The binder covers a surface of the addiction module toxin RelE from Lactobacillaceae that runs from a basic N-terminal strand, across the hydrophobic side chains of neighbouring helices, to the C-terminal tail.

Target sequence: MERPKFRAYRRPNGRREFVDYFQSLPPKEQSKLQAVIETVEEKGIEIASRLLLVKKIDKNLYELRSRQGTDYQRALYFHVVDNDYLITHGFSKKTNRTPQREINHAIDLRAEFYRRYRSGNYERP

Starting nanobody: QVQLVESGGGLVQAGGSLRLSCAASGSDFSRENFGWYRQAPGKQRELVAAINSKGSTNYADSVKGRFTLSRDNAKNTVYLQMNSLKPEDTAVYYCNVDTYLDYWGQGTQVTVSS

This is the structural model for those sequences.
């Protein structure tokens, strides 16, 4: 089983919402969330799930899970192909429950990605 | 933390060549996708060339056939060979790694005189 590789989704206007979210976090939250993502990339999805670092939200929609201090940091992501995954965006919350608006936003971004991907119009770095 | 250091820029006459290097540290280099971007004064930063972890490349139309991007996984370095340089290629060139965060080098100046 190959290790997952995460990248931040880049919208047609060039914006990477996860990058903006990450940069808005205090340093300790940044360090912890980065460590979570790197642990998932190192250990794989199955081990990460047992460590409660990831959770399935819906068909091909998953959540990276981090906690630092009194806040929960979350990032929604989906599988593209092979071991490649795209993070749609991140958000912080005071409770363990993921707001429906964030789920809906991730689904919208995933649909935006697949429209571009199928037409060959997704930008590559 | 990922660090990217560009080198190899300079002043060159039109028709000349330069090779830019981007040394990467703090990343899993063999799995990363890299890009070279450039920005001229008063213009937006634009993609010049990109190379994925498998070595596949793509190029902006303005540089196809003149620029070649390659990678050396043993040295954690990507190279941009720039041939047949034109004054329009004058810009600061930036290395970028495509991951879940944005990492950029400090840039290296390329100036092509007529």
């Amino acid at each position: 089983m190959e290790r997952p590789k995460f990248r931040a989704y880049r919208r047609p206007n060039g914006r990477r919402e996860f990058v903006d979210y990450f940069q808005s976090l205090p340093p300790k939250e940044q360090s912890k969330l980065q460590a979570v993502i790197e642990t998932v990339e190192e250990k794989g999805i199955e081990i990460a799930s047992r460590l409660l670092l990831v959770k399935k939200i819906d068909k091909n929609l998953y959540e990276l899970r981090s906690r630092q201090g009194t806040d929960y940091q979350r990032a929604l992501y989906f599988h593209v192909v092979d071991n490649d995954y795209l993070i749609t965006h991140g958000f912080s919350k005071k409770t363990n429950r993921t707001p429906q608006r964030e789920i809906n936003h991730a689904i919208d971004l995933r649909a935006e990605f697949y429209r571009r991907y199928r037409s060959g119009n997704y930008e590559r770095p | 933390q990922v660090q990217l250091v560009e080198s190899g820029g300079g002043l060159v006459q039109a028709g000349g060549s330069l090779r830019l290097s981007c040394a990467a540290s703090g990343s899993d280099f063999s799995r990363e996708n890299f890009g070279w971007y450039r920005q001229a004064p008063g213009k937006q930063r634009e993609l010049v060339a990109a190379i994925n972890s498998k070595g596949s490349t793509n190029y902006a139309d303005s540089v196809k056939g003149r620029f070649t991007l390659s990678r050396d996984n043993a040295k954690n370095t990507v190279y941009l060979q720039m041939n047949s340089l034109k004054p329009e290629d004058t810009a600061v060139y930036y290395c970028n790694v495509d991951t879940y965060l944005d990492y950029w080098g400090q840039g290296t100046q390329v100036t092509v005189s007529s």

Every structure here is a prediction, and every effect on binding is computed from the modelled interface rather than measured. Numbering is sequential along each chain, not by an antibody scheme. Substituted residues belong to the binder, and the residues they contact belong to the target.

The first step, K54R+N58D, changes CDR2, where K54 has no steady contact and N58 grazes R124 and P125. Predicted affinity is lower than for the starting design, which stays the running best. R54 pairs with D82 but sits near the like-charged R124, possibly cancelling the gain, and D58 makes no steady contact.

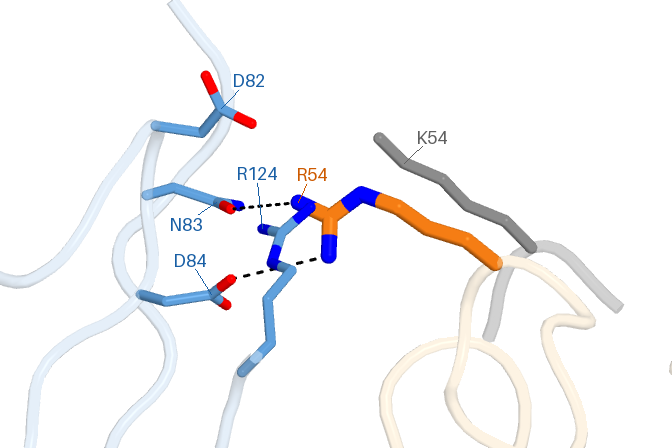
K54R near target D82 and R124, with the old side chain gray, the new one orange and target residues blue. In every panel, a dashed line is a polar contact in that particular model; some don't hold up in repeat predictions, and the text doesn't count them.

Y100I+D102S moves to CDR3. Y100 packs on F6, R7, F18, Q34 and I37 and hydrogen-bonds to E38, while D102 forms a salt bridge with R16. The variant scores below the running best. I100 keeps much of the packing but loses Q34 and E38, and S102 offers R16 only a hydrogen bond. Either loss could matter.

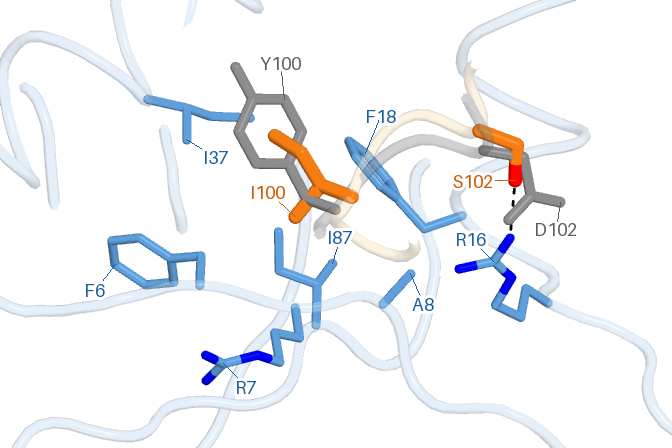
Y100I+D102S with target F6, R16, F18 and I37.

In D28V+Y103D, the old D28 pairs with R3 and Y103 brushes Q34. Predicted affinity is far lower, and no reliable pose emerges. Losing an acid opposite arginine may contribute.

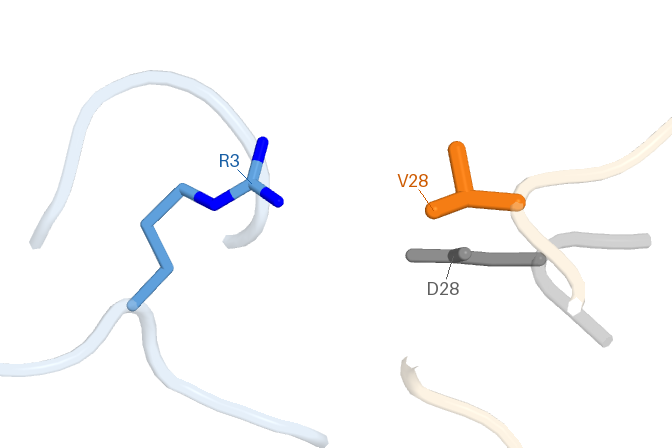
D28V beside target R3.

R31K+T99I+Y103H again replaces the peripheral Y103. R31 packs on R3 and K5 and hydrogen-bonds to the backbone of R3 and P4; T99 bonds through its backbone to A8 and R16. This scores far below the running best. The binder cannot be placed confidently, so the cause stays open.

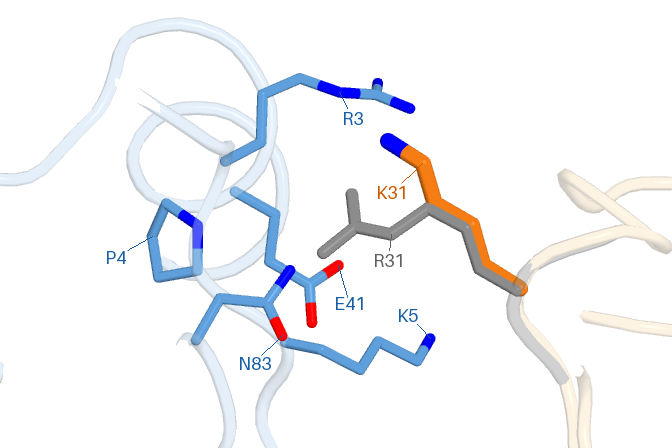
R31K laid onto the earlier pose, with target R3, P4 and K5.

R31D+G35V+L101G alters that same arginine, the non-contacting G35, and L101, which rests on F22. Predicted affinity is much lower. In a shifted pose, V35 grazes R10, G101 bonds to Q23, and D31 keeps only a backbone bond to R7. An acid might seem suited to this basic strand, but probably lacks arginine's reach and hydrogen-bond donors.

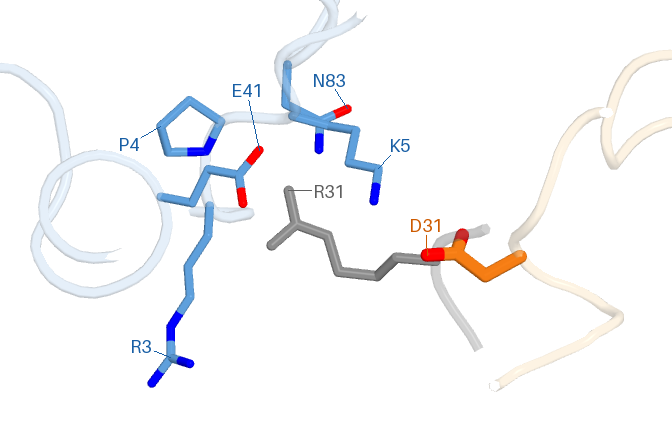
R31D near target R3, P4 and K5.

E32D+N33T edits CDR1, where E32 pairs with K5 and N33 lightly touches R7. Predicted affinity is higher, and both substitutions enter the running best. D32 keeps the salt bridge and T33 packs on P125. The binder's N52, K54 and N58 also gain contacts with P125, D82 and E123, respectively, suggesting that the pair helps seat CDR2.

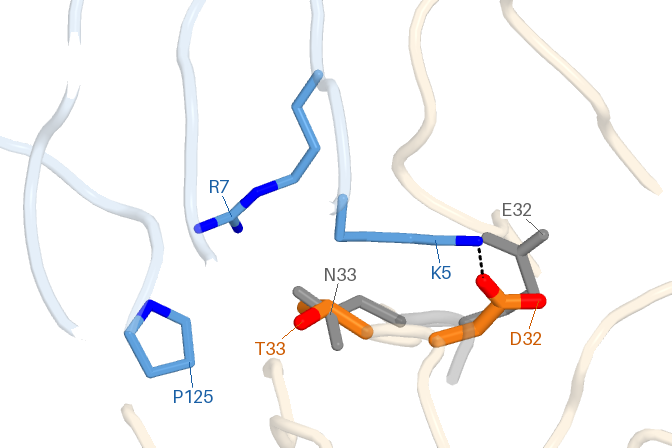
E32D+N33T with target K5, R7 and P125.

D32E+K54R+N58D replaces the residues now contacting K5, D82 and the E123 backbone. It scores below the running best. Both salt bridges survive, but D58 loses its hold, plausibly because aspartate lacks asparagine's hydrogen-bond donor.

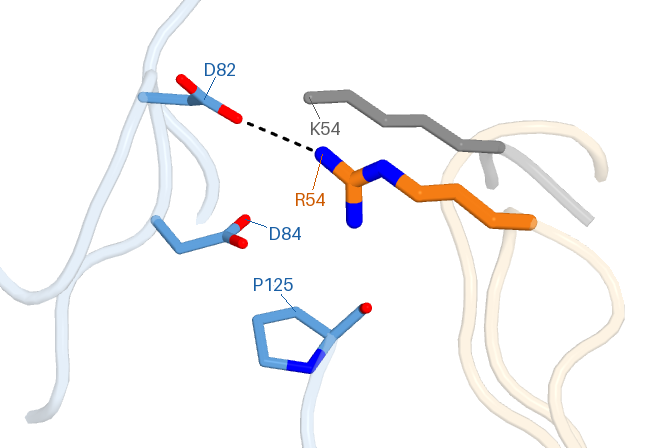
K54R with target D82, D84 and P125.

K54R+N58D+Y100F combines those CDR2 changes with removal of the hydroxyl from Y100, which packs around F6 and bonds to E38. Predicted affinity comes out lower. R54 pairs with both D82 and D84 and F100 packs broadly, but the hydrogen bonds to E38 and E123 vanish. Extra salt bridges do not guarantee a better prediction.

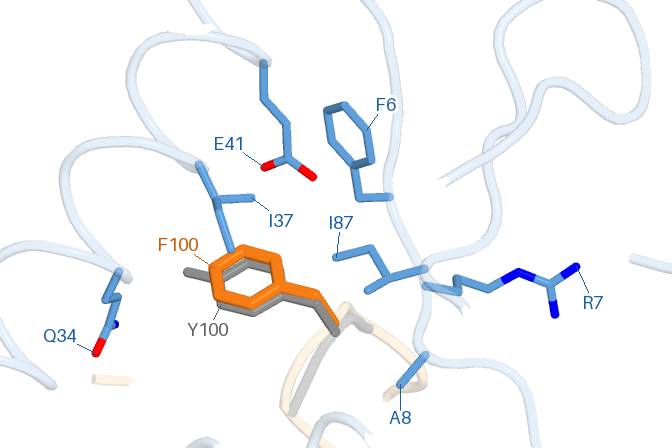
Y100F with target F6, R7, Q34 and I37.

D98A+L101V+D102T changes the leucine on F22 and two acids: D98 pairs with R7, R16 and R124, and D102 with R16. The result scores far below the running best. The pose moves, and although V101 still packs on F22, A98 hardly reaches R16 and T102 has no steady partner. Leaving the target's arginines without counter-charges is the likely cost.

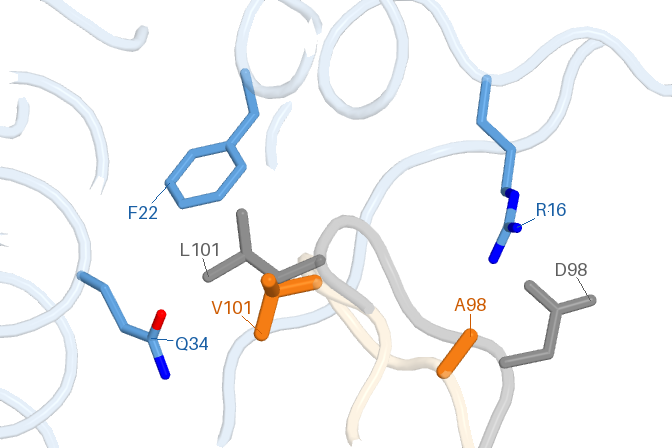
D98A+L101V with target R16, F22 and Q34, the old binder laid onto the new pose.

With T33P+Y100R, the residues replaced pack on P125 and on the patch around F6. Predicted affinity is far lower, with no dependable pose. Proline may distort CDR1, and arginine would bring charge into a largely hydrophobic site.

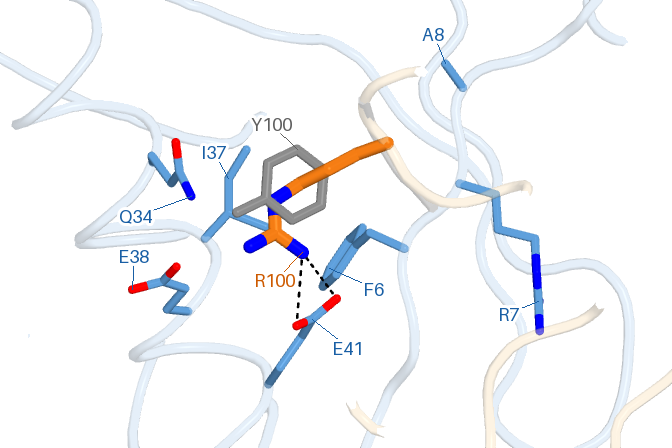
Y100R near target F6, Q34 and I37.

N58D+L101S replaces the asparagine bonded to the E123 backbone and the leucine against F22. It scores below the running best. Both new residues still touch those partners, but the hydrogen bond is gone, as is the backbone bond from the binder's Y100 to F6. Placing an acid beside E123 may also be unfavorable.

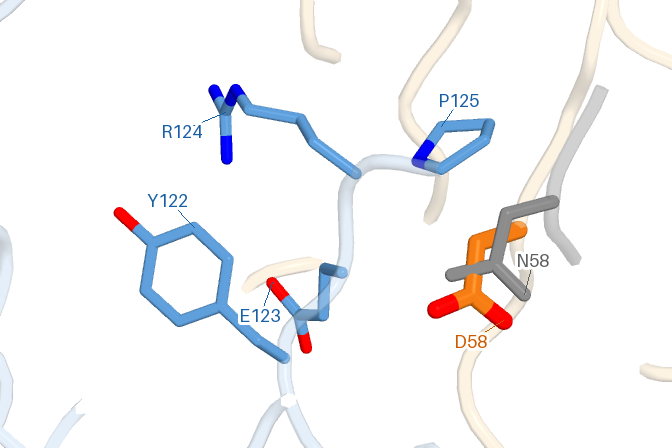
N58D beside target Y122 to P125.

R31Q+D102W exchanges the arginine lying along R3 to K5 and the acid paired with R16. Predicted affinity is much lower. Q31 only skims K5, W102 packs on R16 without neutralizing it, and several CDR2 contacts disappear. Two polar anchors seem to be lost together.

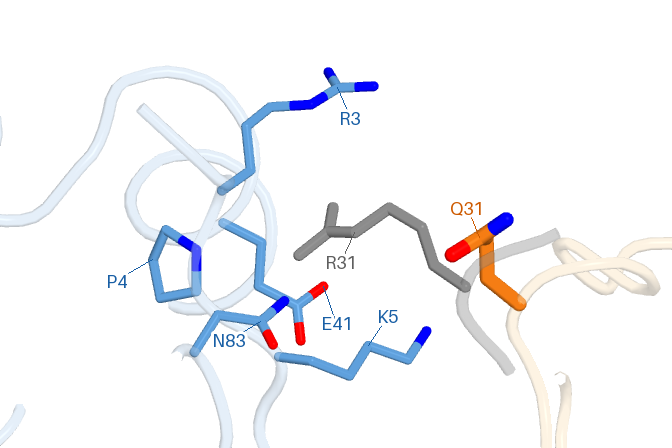
R31Q near target R3, P4 and K5.

In I51L+K54I+S56R, the old K54 pairs with D82, while I51 and S56 graze P125. The variant scores below the running best. L51 has no steady contact, I54 packs on E2 and D82, and R56 takes over the salt bridge. The binder's N58 loses its bond to E123, so relocating the charge may disturb the fit to the tail.

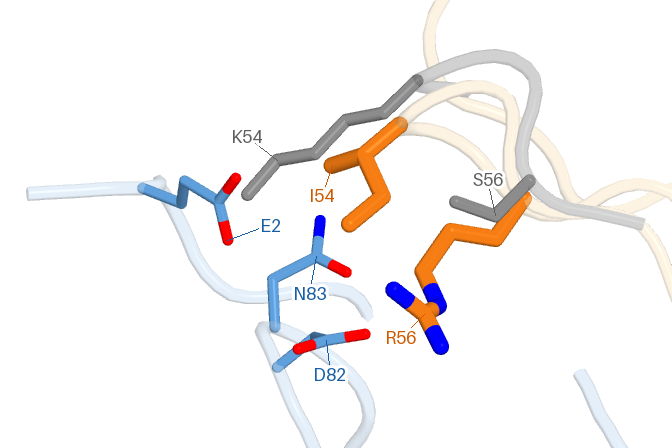
K54I+S56R with target E2, D82 and N83, the old binder laid onto the new pose.

N52Q+Y100R+L101I changes residues packed on P125, the F6 patch and F22. Predicted affinity is far lower, and the pose is uncertain. Arginine at binder position 100 is again a suspect, though never tested alone.

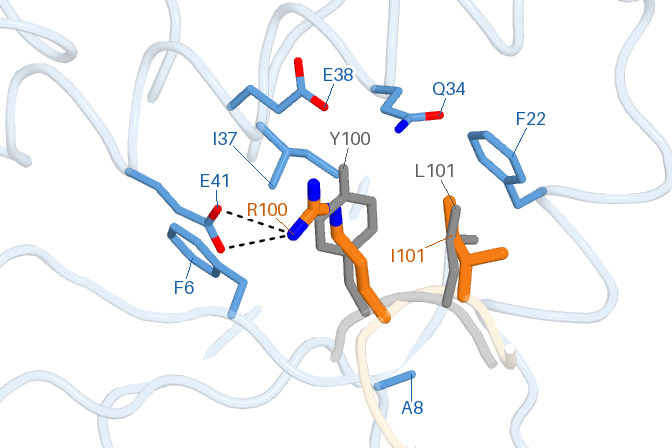
Y100R+L101I near target F6, F22 and I37.

D32S+Y100I replaces the acid paired with K5 and the tyrosine on the F6 patch. This scores well below the running best. S32 scarcely contacts K5, and I100 packs only on F6, F18 and I37. A lost salt bridge and a smaller hydrophobic anchor probably add up.

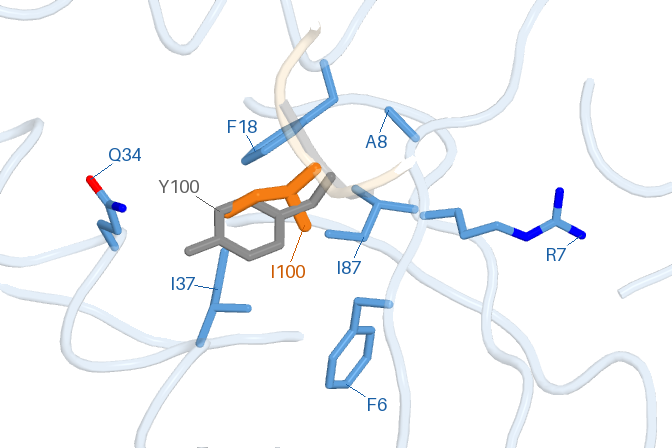
Y100I with target F6, F18 and I37.

D28N+D32R+T99K alters the acids facing R3 and K5 and the threonine whose backbone bonds to A8 and R16. Predicted affinity is far lower. No trustworthy pose is found, consistent with repulsion from an already basic surface.

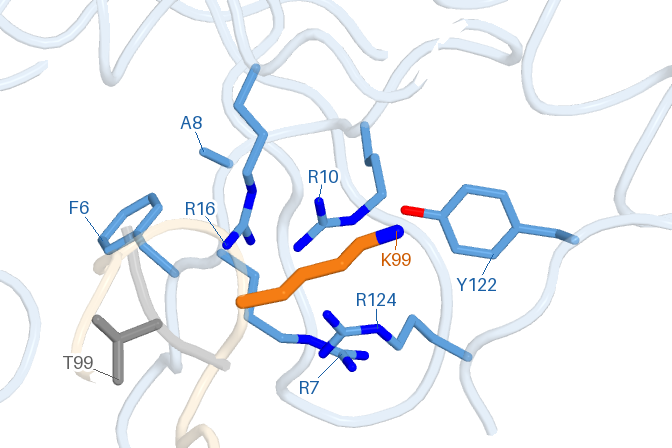
T99K laid onto the earlier pose, with target R7, A8, R10 and R16.

S53D+Y100F+L101S changes S53, which has no steady contact, Y100 on the F6 patch, and L101 on F22. It scores above the running best and takes its place. The pose shifts: D53 pairs with R7, F100 extends its packing to F22 and I87, and the backbones of F100 and S101 bond to Q23. The small serine may make room for the ring. Both Y100F and L101S appeared earlier in lower-scoring variants containing N58D, so context seems to matter, and no single substitution can take the credit.

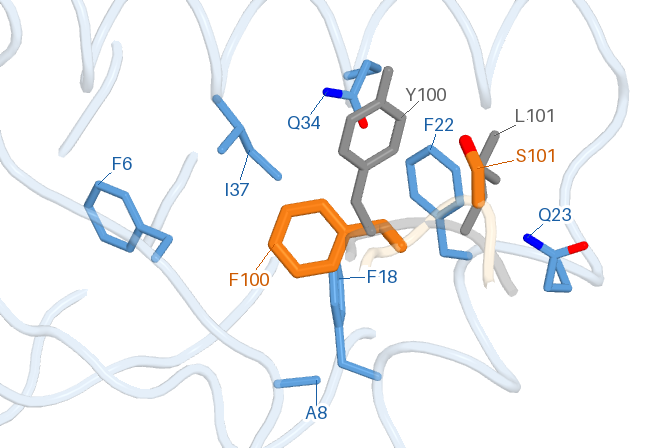
Y100F+L101S with target F6, F18, F22 and Q23, the old binder laid onto the new pose.

S56E+N58T+N96E starts from this pose, where S56 packs on E123 and R124 and bonds to the R124 backbone, N58 packs along N121 to E123, and N96 brushes R16. Predicted affinity is much lower. E96 gains a salt bridge with R16, but E56 merely grazes P125 and T58 keeps only E123. The looser hold on the tail likely outweighs the gain.

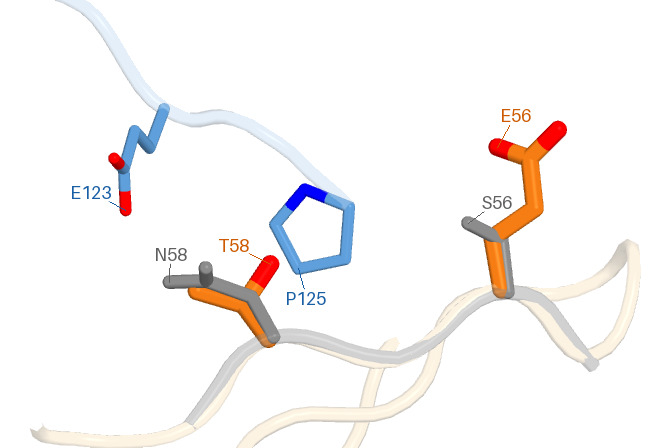
S56E+N58T with target E123 and P125, the old binder laid onto the new pose.

T33D+N58D replaces T33, now lightly touching R7, R10 and E123, and the asparagine lying along the tail. It scores below the running best. D33 pairs with R7, but D58 only skims E123 and R124, and the binder's N52 loses its bond to R124. Again, the tail appears to suffer.

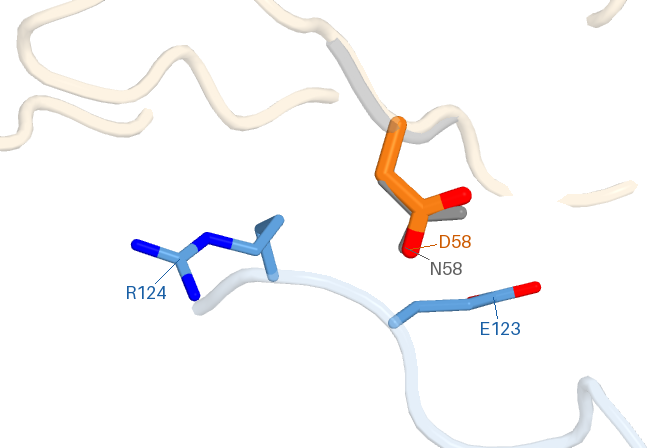
N58D with target E123 and R124, the old binder laid onto the new pose.

The best design overall carries E32D+N33T+S53D+Y100F+L101S. It has a confidently modelled interface and far higher predicted affinity than the start.

Final nanobody: QVQLVESGGGLVQAGGSLRLSCAASGSDFSRDTFGWYRQAPGKQRELVAAINDKGSTNYADSVKGRFTLSRDNAKNTVYLQMNSLKPEDTAVYYCNVDTFSDYWGQGTQVTVSS

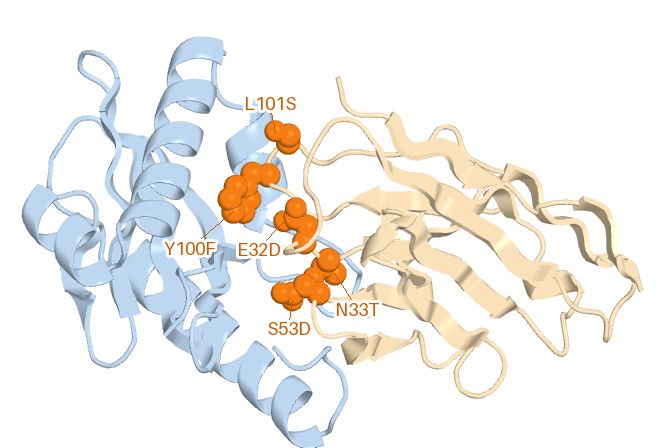
The final complex, with the target pale blue, the binder pale orange and side chains that differ from the start as orange spheres.

Against this target, the predictions favor an aromatic ring at binder position 100, packed on F6, F18, F22 and I37; in the best design it is phenylalanine beside a small S101. They favor acids at binder positions 32, 53, 98 and 102 to meet the target's K5, R7, R10 and R16, with the binder's R31 kept for bonding to the target's N-terminal backbone. The target's tail appears to suit the neutral, polar N52, S56 and N58 of CDR2, while the binder's K54 pairs with D84.

The predictions disfavor stripping those acids, placing arginine or isoleucine at binder position 100, and adding acids at 56 or 58. Every variant that replaces the binder's R31 or N58 scores below its running best, although all substitutions come in groups, so these preferences remain inferences.